An arginine projecting from a helix, flanked by leucines, marked the binding site on the target, a bacterial RNA polymerase sigma factor 70 region 4 type 2 domain-containing protein. The binder was a nanobody of 122 residues. All structures and binding effects described here were inferred by computation, and none was observed experimentally.

Target sequence: MLARVRRVIEEELTDRQRQALVLLGLQDMPMEDAARKLKTNRNALYKLLHDARLRLRTRLALEDISPHEVLAMFEQK

Starting nanobody: QVQLQESGGGLVQAGGSLRLSCAASGRTSSINEMGWFRQAPGKEREFVAAVEWRSGNTYNADSVKGRFTISRDNAKNTVSLQMNSLKPEDTAVYYCAANSGGLGYIFGDEYWGQGTQVTVSS

Modelled complex:
């Protein structure tokens, strides 16, 4: 499952969207700090994430993977 | 599940003020950010203001900085948007939104209110 999720992320997201995912999701950076680091603003970042959300959800559905299952992969016992 | 209920919209003359409120109910422990977006006819939805619960920090879009103030009630599941010096350009449907932050920005649930109309007449 992890390898399939990683492939979907690599195939569907732009470099900038992947950078945002890493900062916000893996590094738990606050939204304003992530926007500053990416040299952008919150509106642009929210739009970037919204586009990423739509692309990923469509593609994960084709792989029969729910977004909840992705979240669960990062929440270990 | 989280439910969001907006209140406080309406019609106001330019230069006037309105205060919007949004109350969250349900499984609110997962919320890390609450705020406001707006959408004018024929335009994309845009960020207005937010408060991050963990830090307490607030953020405003440049277009409303100095005029709008977001605040969190001591009850912590309610946010308010004080809108001063309103302009016709502020006319839009205002939506309350909440999310869990982190990976939740992409893989988590988004919670949205039904929207409340704000109309600013010249």
């Amino acid at each position: 499952m992890l390898a399939r999720v990683r492939r979907v992320i690599e195939e569907e997201l732009t470099d900038r969207q992947r950078q945002a995912l890493v900062l916000l999701g893996l590094q738990d950076m606050p939204m304003e700090d992530a926007a500053r680091k990416l040299k952008t603003n919150r509106n642009a970042l929210y739009k970037l994430l919204h586009d990423a959300r739509l692309r990923l959800r469509t593609r994960l559905a084709l792989e029969d993977i729910s977004p909840h299952e992705v979240l669960a992969m990062f929440e270990q016992k | 599940q989280v439910q969001l209920q907006e209140s406080g919209g309406g019609l106001v003359q330019a230069g006037g003020s309105l205060r919007l409120s949004c109350a969250a109910s349900g499984r609110t422990s997962s919320i890390n950010e609450m705020g406001w977006f707006r959408q004018a006819p024929g335009k994309e939805r845009e960020f207005v203001a937010a408060v991050e619960w963990r830090s307490g920090n607030t953020y405003n879009a440049d277009s409303v900085k100095g005029r709008f103030t977001i605040s969190r009630d001591n009850a912590k599941n309610t946010v308010s948007l004080q809108m001063n010096s309103l302009k016709p350009e502020d006319t839009a449907v205002y939506y309350c939104a909440a999310n869990s932050g982190g990976l939740g920005y992409i893989f988590g649930d988004e919670y949205w209110g039904q929207g409340t109309q704000v109309t600013v007449s010249s």

Residues are numbered sequentially along each chain, without an antibody numbering scheme. The arginine, target R53, formed a salt bridge with binder E110 and hydrogen bonds with the CDR3 backbone. Binder L103, Y105, I106 and F107, also in CDR3, lay against the surrounding hydrophobic surface. In a neighboring patch, binder E33, F47 and Y59 met target R42. Each design was made by substitution in the best binder so far, called the reference, and was compared with it.

In the variant carrying A50D in CDR2 and I106V in CDR3, the predicted interaction with the target was strengthened. Binder A50 had only grazed target R42 and Y46, whereas aspartate formed a salt bridge with the arginine and a hydrogen bond with the tyrosine. The smaller V106 kept its contact with target L21 and its backbone bond to R53 but let go of L49. The new polar contacts were the likelier source of the gain, although neither substitution was tested alone. This design became the reference.

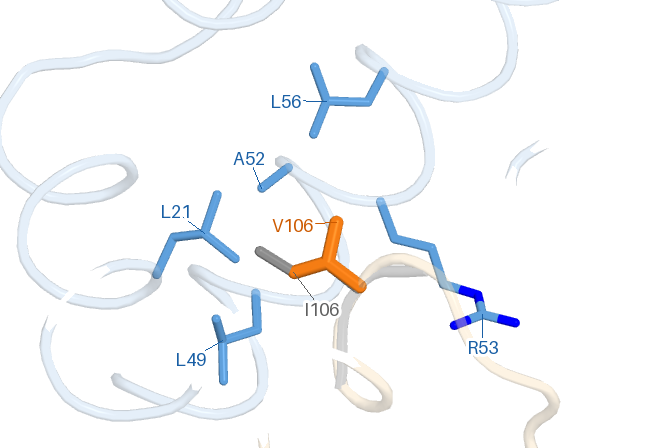
Binder substitution I106V near target L21, L49, R53 and L56, with the old side chain in gray, the new one in orange and target residues in blue. The close-ups each come from a single predicted structure, whose polar contacts are dashed; only those that persist from model to model count as bonds in the text.

The binder bearing Y59W in CDR2 and G108S in CDR3 was predicted to engage the target far less tightly than the reference did. Binder Y59 had rested against target E32 and R42, and the backbone of G108 had bonded to target R53 and R57. No reliable binding arrangement emerged, so the cost of the larger ring could not be separated from that of the serine.

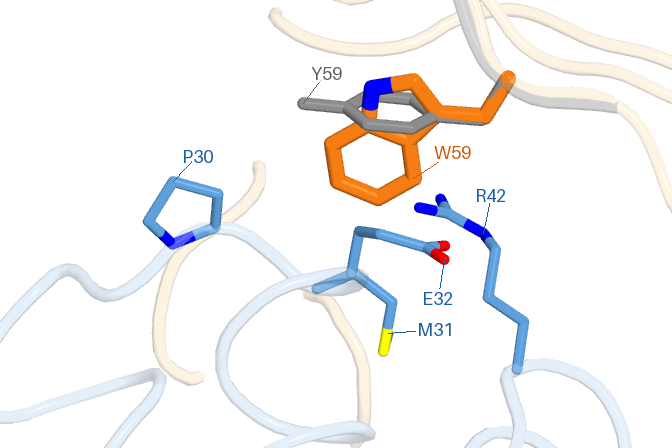
Y59W, laid onto the earlier design's pose, beside target P30, M31, E32 and R42.

Y59S together with G108S rendered the binder less potent at binding the target in the model. Serine 59 offered target R42 a hydrogen bond in place of the ring's packing, and S108 kept the backbone bond to target R53 but not to R57. Binder V106 regained target L49, yet binder E33, F47 and D50 all lost their contacts with target Y46. The polar patch appeared to have loosened, and the reference was retained.

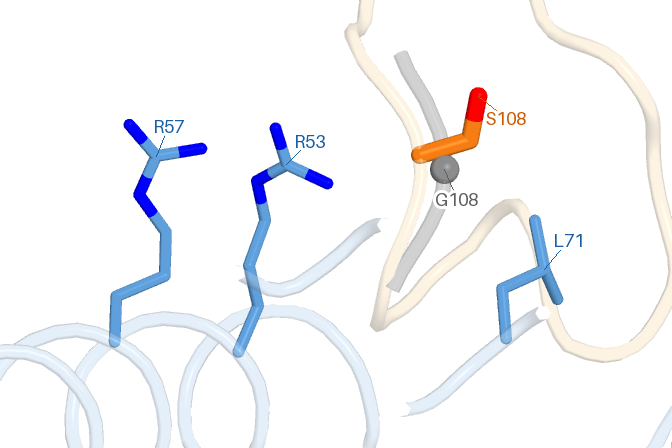
G108S with target R53, R57 and L71.

Relative to the reference, E33W in CDR1 with E110R in CDR3 seemed, by calculation, to strongly disfavor complex formation. Binder E33 had paired with target R42 and bonded to Y46, while E110 had paired with target R53. The variant could not be placed on the target with confidence. Removing both acids, and setting a positive charge beside R53, plausibly spoiled the charge matching in both patches.

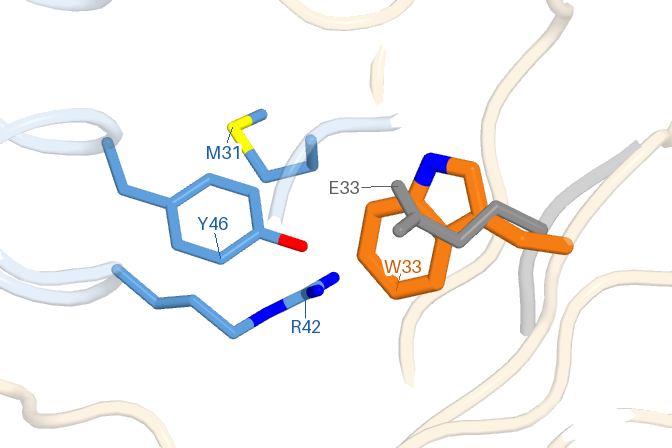
E33W, laid onto the earlier design's pose, near target M31, R42 and Y46.

When G108D was introduced alone, the computed verdict for binding was improvement. Aspartate preserved the backbone bonds to target R53 and R57 and added packing against L71, while its neighbor, binder D109, gained a salt bridge with R57. In exchange, binder Y105 and F107 lost backbone bonds to target R53 and R57, respectively, and V106 left target L21. The loop apparently settled into a better overall fit, perhaps helped by extra negative charge near the arginines. G108D was carried forward in the new reference.

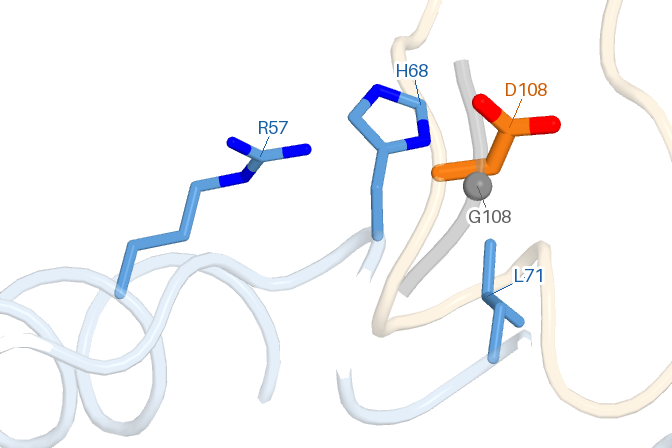
G108D with target R57, H68 and L71.

In the D50R variant, the modelled interaction was greatly weakened. The aspartate's salt bridge with target R42 and hydrogen bond with Y46 gave way to glancing contacts with target P30, M31 and Y46. Binder E33 also lost its bonds to R42 and Y46, and binder F47 its packing against target N43. Contacts recovered by binder Y105 and V106 did not compensate. A long, positive side chain next to R42 probably disturbed the whole network.

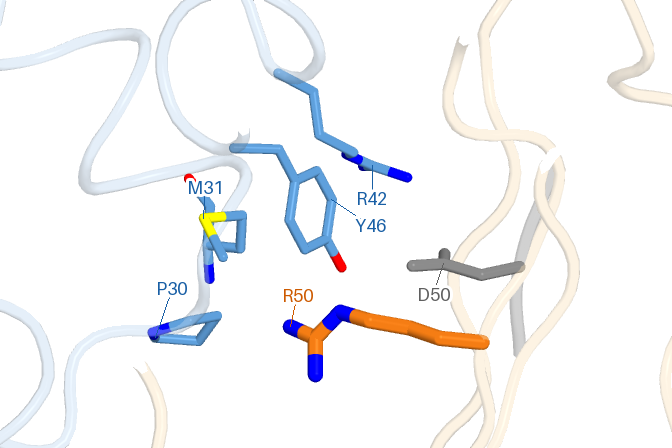
D50R among target P30, M31, R42 and Y46.

The binder bearing G102Y and D109T, both in CDR3, was expected to hold the target much less tightly than the reference did. Binder G102 had just brushed target L24 and G25, and D109 had paired with target R57. No dependable complex was obtained. Crowding by the tyrosine, loss of the acid, or both could have been responsible.

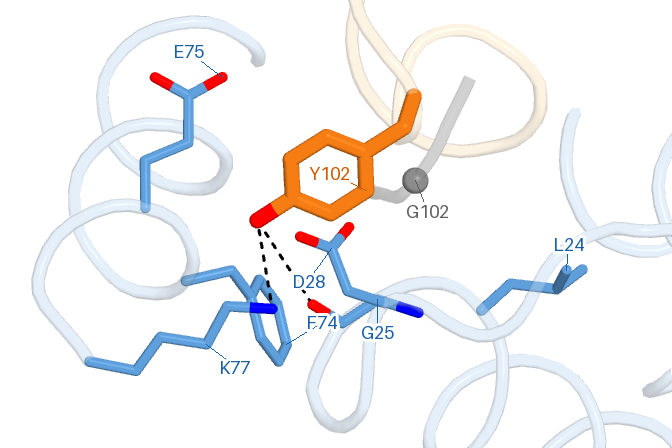
G102Y near target L24, G25, D28 and F74.

Y59D lowered the binder's predicted potency. The aspartate formed a salt bridge with target R42, but it also lay against target E32, bringing like charges together. Binder D50 lost its hydrogen bond to target Y46, and binder F47 its contact with target N43. An acid that suited position 50 thus seemed ill suited to position 59, which faced charges of both signs.

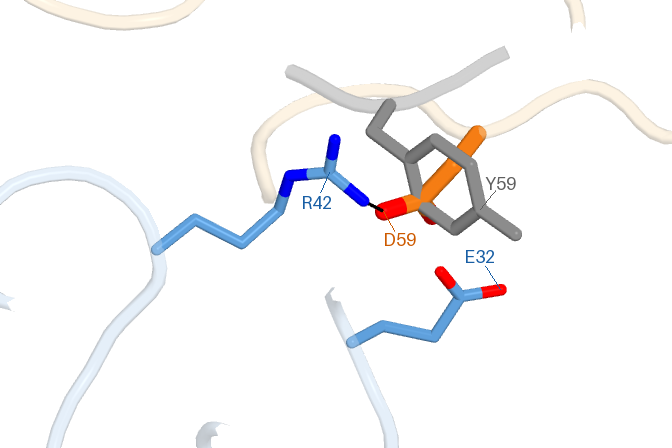
Y59D with target E32 and R42.

Compared with the reference, F107M appeared to make the modelled complex far less favorable. The phenylalanine had filled a hydrophobic pocket lined by target I9, L21, L56, L60, P67, V70 and L71. Methionine reached only L60, V70 and L71, although its backbone bonded to target R57. Hydrophobic character alone was evidently insufficient, probably because a slender, flexible chain could not fill the space of a broad ring.

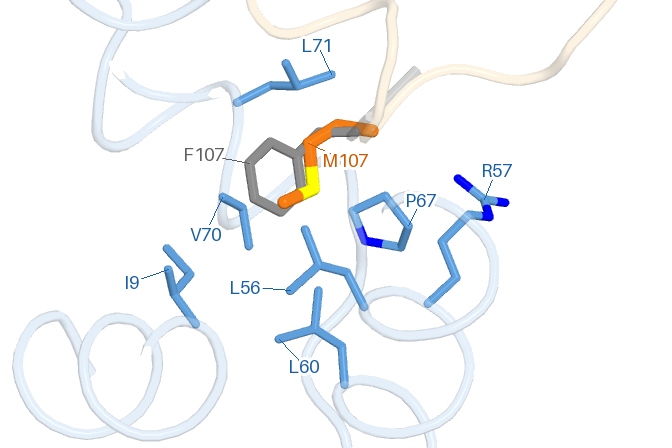
F107M among target I9, L56, R57, L60, P67, V70 and L71.

With Y59Q and F107I introduced together, the computed verdict was severe impairment. The substitutions removed the binder's ring against target E32 and R42 as well as the ring in the hydrophobic pocket, and no trustworthy pose remained. The result agreed with the cost of F107M, but it did not isolate the effect of isoleucine.

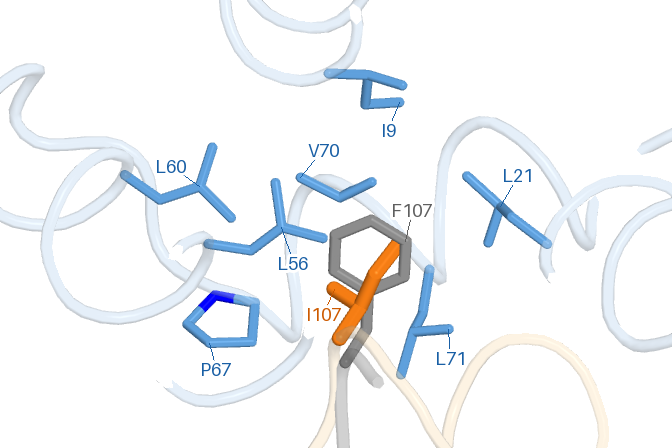
F107I among target I9, L21, L56, L60, P67, V70 and L71.

In the variant combining the CDR3 substitutions G104L and D108G, the predicted interaction was much weaker. Binder G104 had lightly touched target L71, while D108 had packed against it and bonded through its backbone to target R53 and R57. The binding arrangement became uncertain. Glycine at 108 had allowed well-defined complexes earlier, which suggested that the loop had little room for leucine at 104, though the reversal probably cost something too.

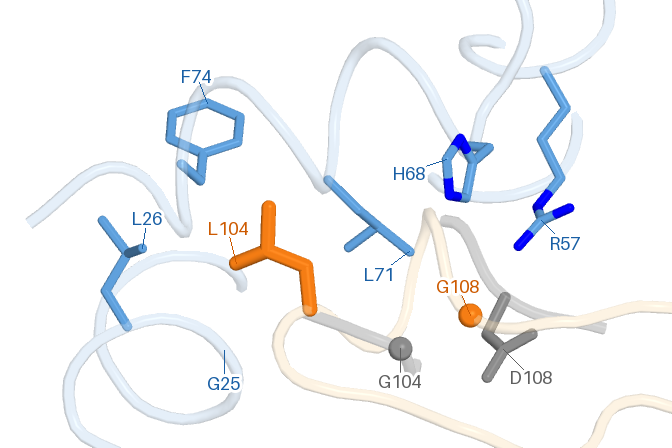
G104L and D108G near target G25, L26, R57, H68, L71 and F74.

The binder bearing E33I and D50L was computed to engage the target far more loosely than the reference did. Both acids had formed salt bridges with target R42 and hydrogen bonds with Y46, neither of which a hydrocarbon side chain can supply. No convincing pose was found, consistent with a need for polar partners at this patch.

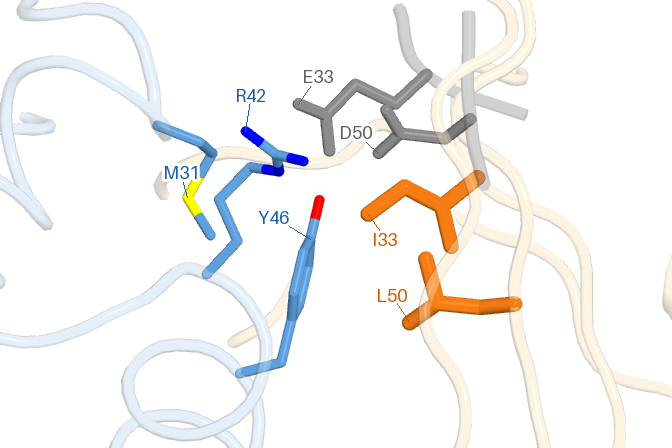
E33I and D50L beside target M31, R42 and Y46.

N32Y with E33D, both in CDR1, made the binder more potent in the prediction. Binder N32 had made no stable contact, and tyrosine only skimmed target P30. The shorter D33 preserved the salt bridge with target R42 and the hydrogen bond with Y46. Farther away, binder G104 and Y105 gained backbone bonds to target R53. The local contacts did not readily explain the gain, and neither substitution could be credited alone. Both entered the reference.

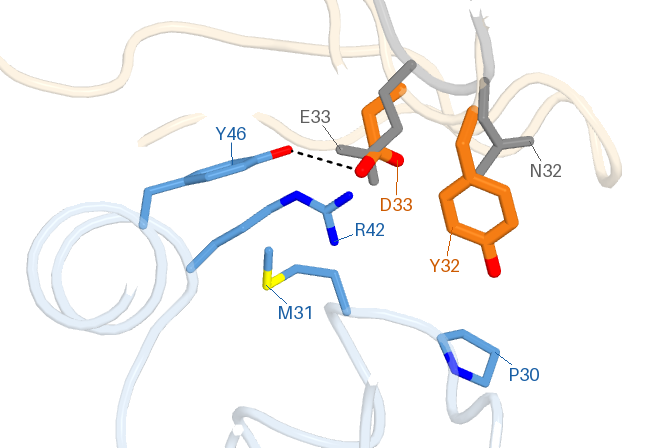
N32Y and E33D near target P30, M31, R42 and Y46.

Against this reference, Y59H seemed to disfavor formation of the computed complex. Histidine still packed against target E32 and R42 and even added a hydrogen bond to R42, so the contacts gave no clear reason for the decline. The size and shape of tyrosine may have mattered more than an extra polar bond.

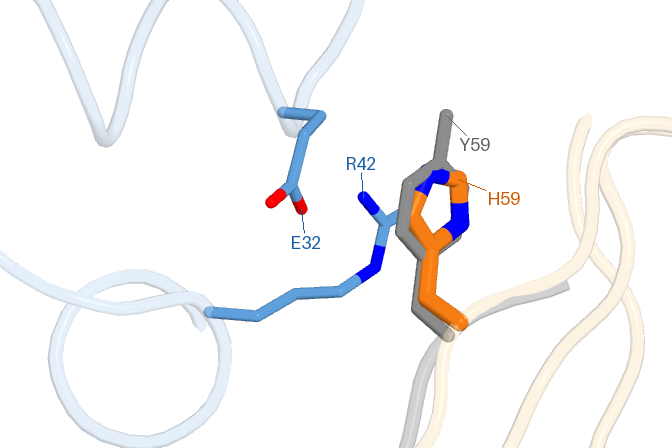
Y59H with target E32 and R42.

When D50A and D108G restored the starting residues at those positions, the predicted verdict was a large impairment. Alanine gave up the bonds to target R42 and Y46. Glycine kept a backbone bond to target R53 but lost the packing against L71 and a hydrogen bond that D108 had by then formed with target H68. Binder V106 gained backbone bonds to target R53 and R57, but binder G104 lost its bond to R53, Y105 its contact with target L24, and D109 its salt bridge with R57. The result supported the joint value of the two aspartates.

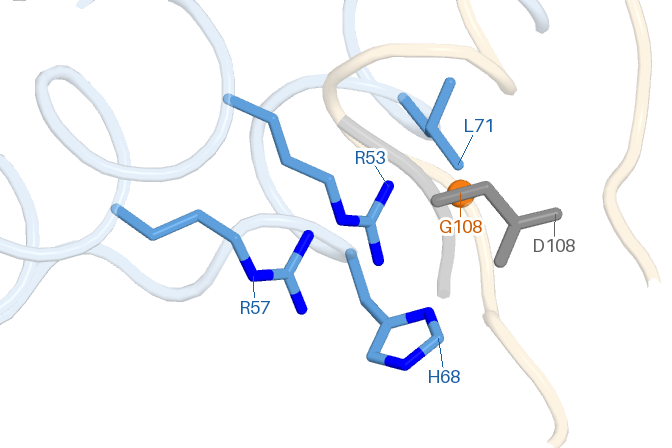
D108G with target R53, R57, H68 and L71.

In the variant with D33E and Y59I, the modelled interaction was sharply weakened. Binder D33 had bonded to target R42 and Y46, and Y59 had lain against target E32 and R42; the variant had no reliable pose. Since glutamate at 33 had made the same bonds in earlier designs, suspicion fell mainly on the branched isoleucine.

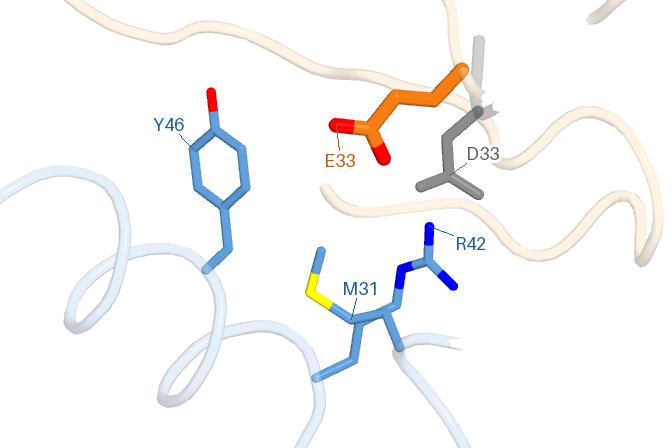
D33E near target M31, R42 and Y46.

The best design overall carried N32Y, E33D, A50D, I106V and G108D. It was predicted to bind far better than the starting nanobody, with a confidently modelled interface.

Final nanobody: QVQLQESGGGLVQAGGSLRLSCAASGRTSSIYDMGWFRQAPGKEREFVADVEWRSGNTYNADSVKGRFTISRDNAKNTVSLQMNSLKPEDTAVYYCAANSGGLGYVFDDEYWGQGTQVTVSS

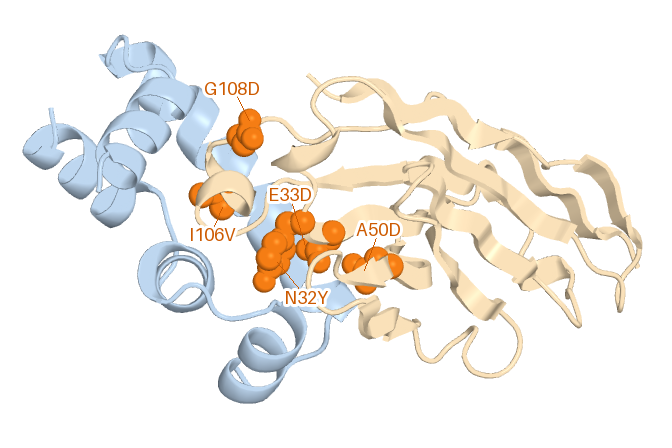
The whole final complex, with the target in pale blue, the binder in pale orange and side chains that differ from the start as orange spheres.

For this target, the predictions favored a hydrophobic CDR3 tip bordered by acids. Binder F107 supplied the broad ring for the pocket around target L56, L60 and V70, with L103, Y105 and V106 covering the adjacent surface. The loop's backbone and binder E110 held target R53, D109 paired with target R57, and D108 reached target H68 and L71. At target R42 and Y46, the preference was for acids at binder positions 33 and 50, both aspartate in the best design, with tyrosine at 59. The framework contributed F37 and F47 against target Y46 and E44 against target K47, although these were never varied.

The predictions discouraged positive or hydrophobic replacements for the acids facing the target's arginines, loss of the ring at binder position 107, and every replacement tried for Y59, even those that added a polar bond. Bulky residues at binder G102 and G104 also looked unfavorable, though each was tested only alongside another substitution.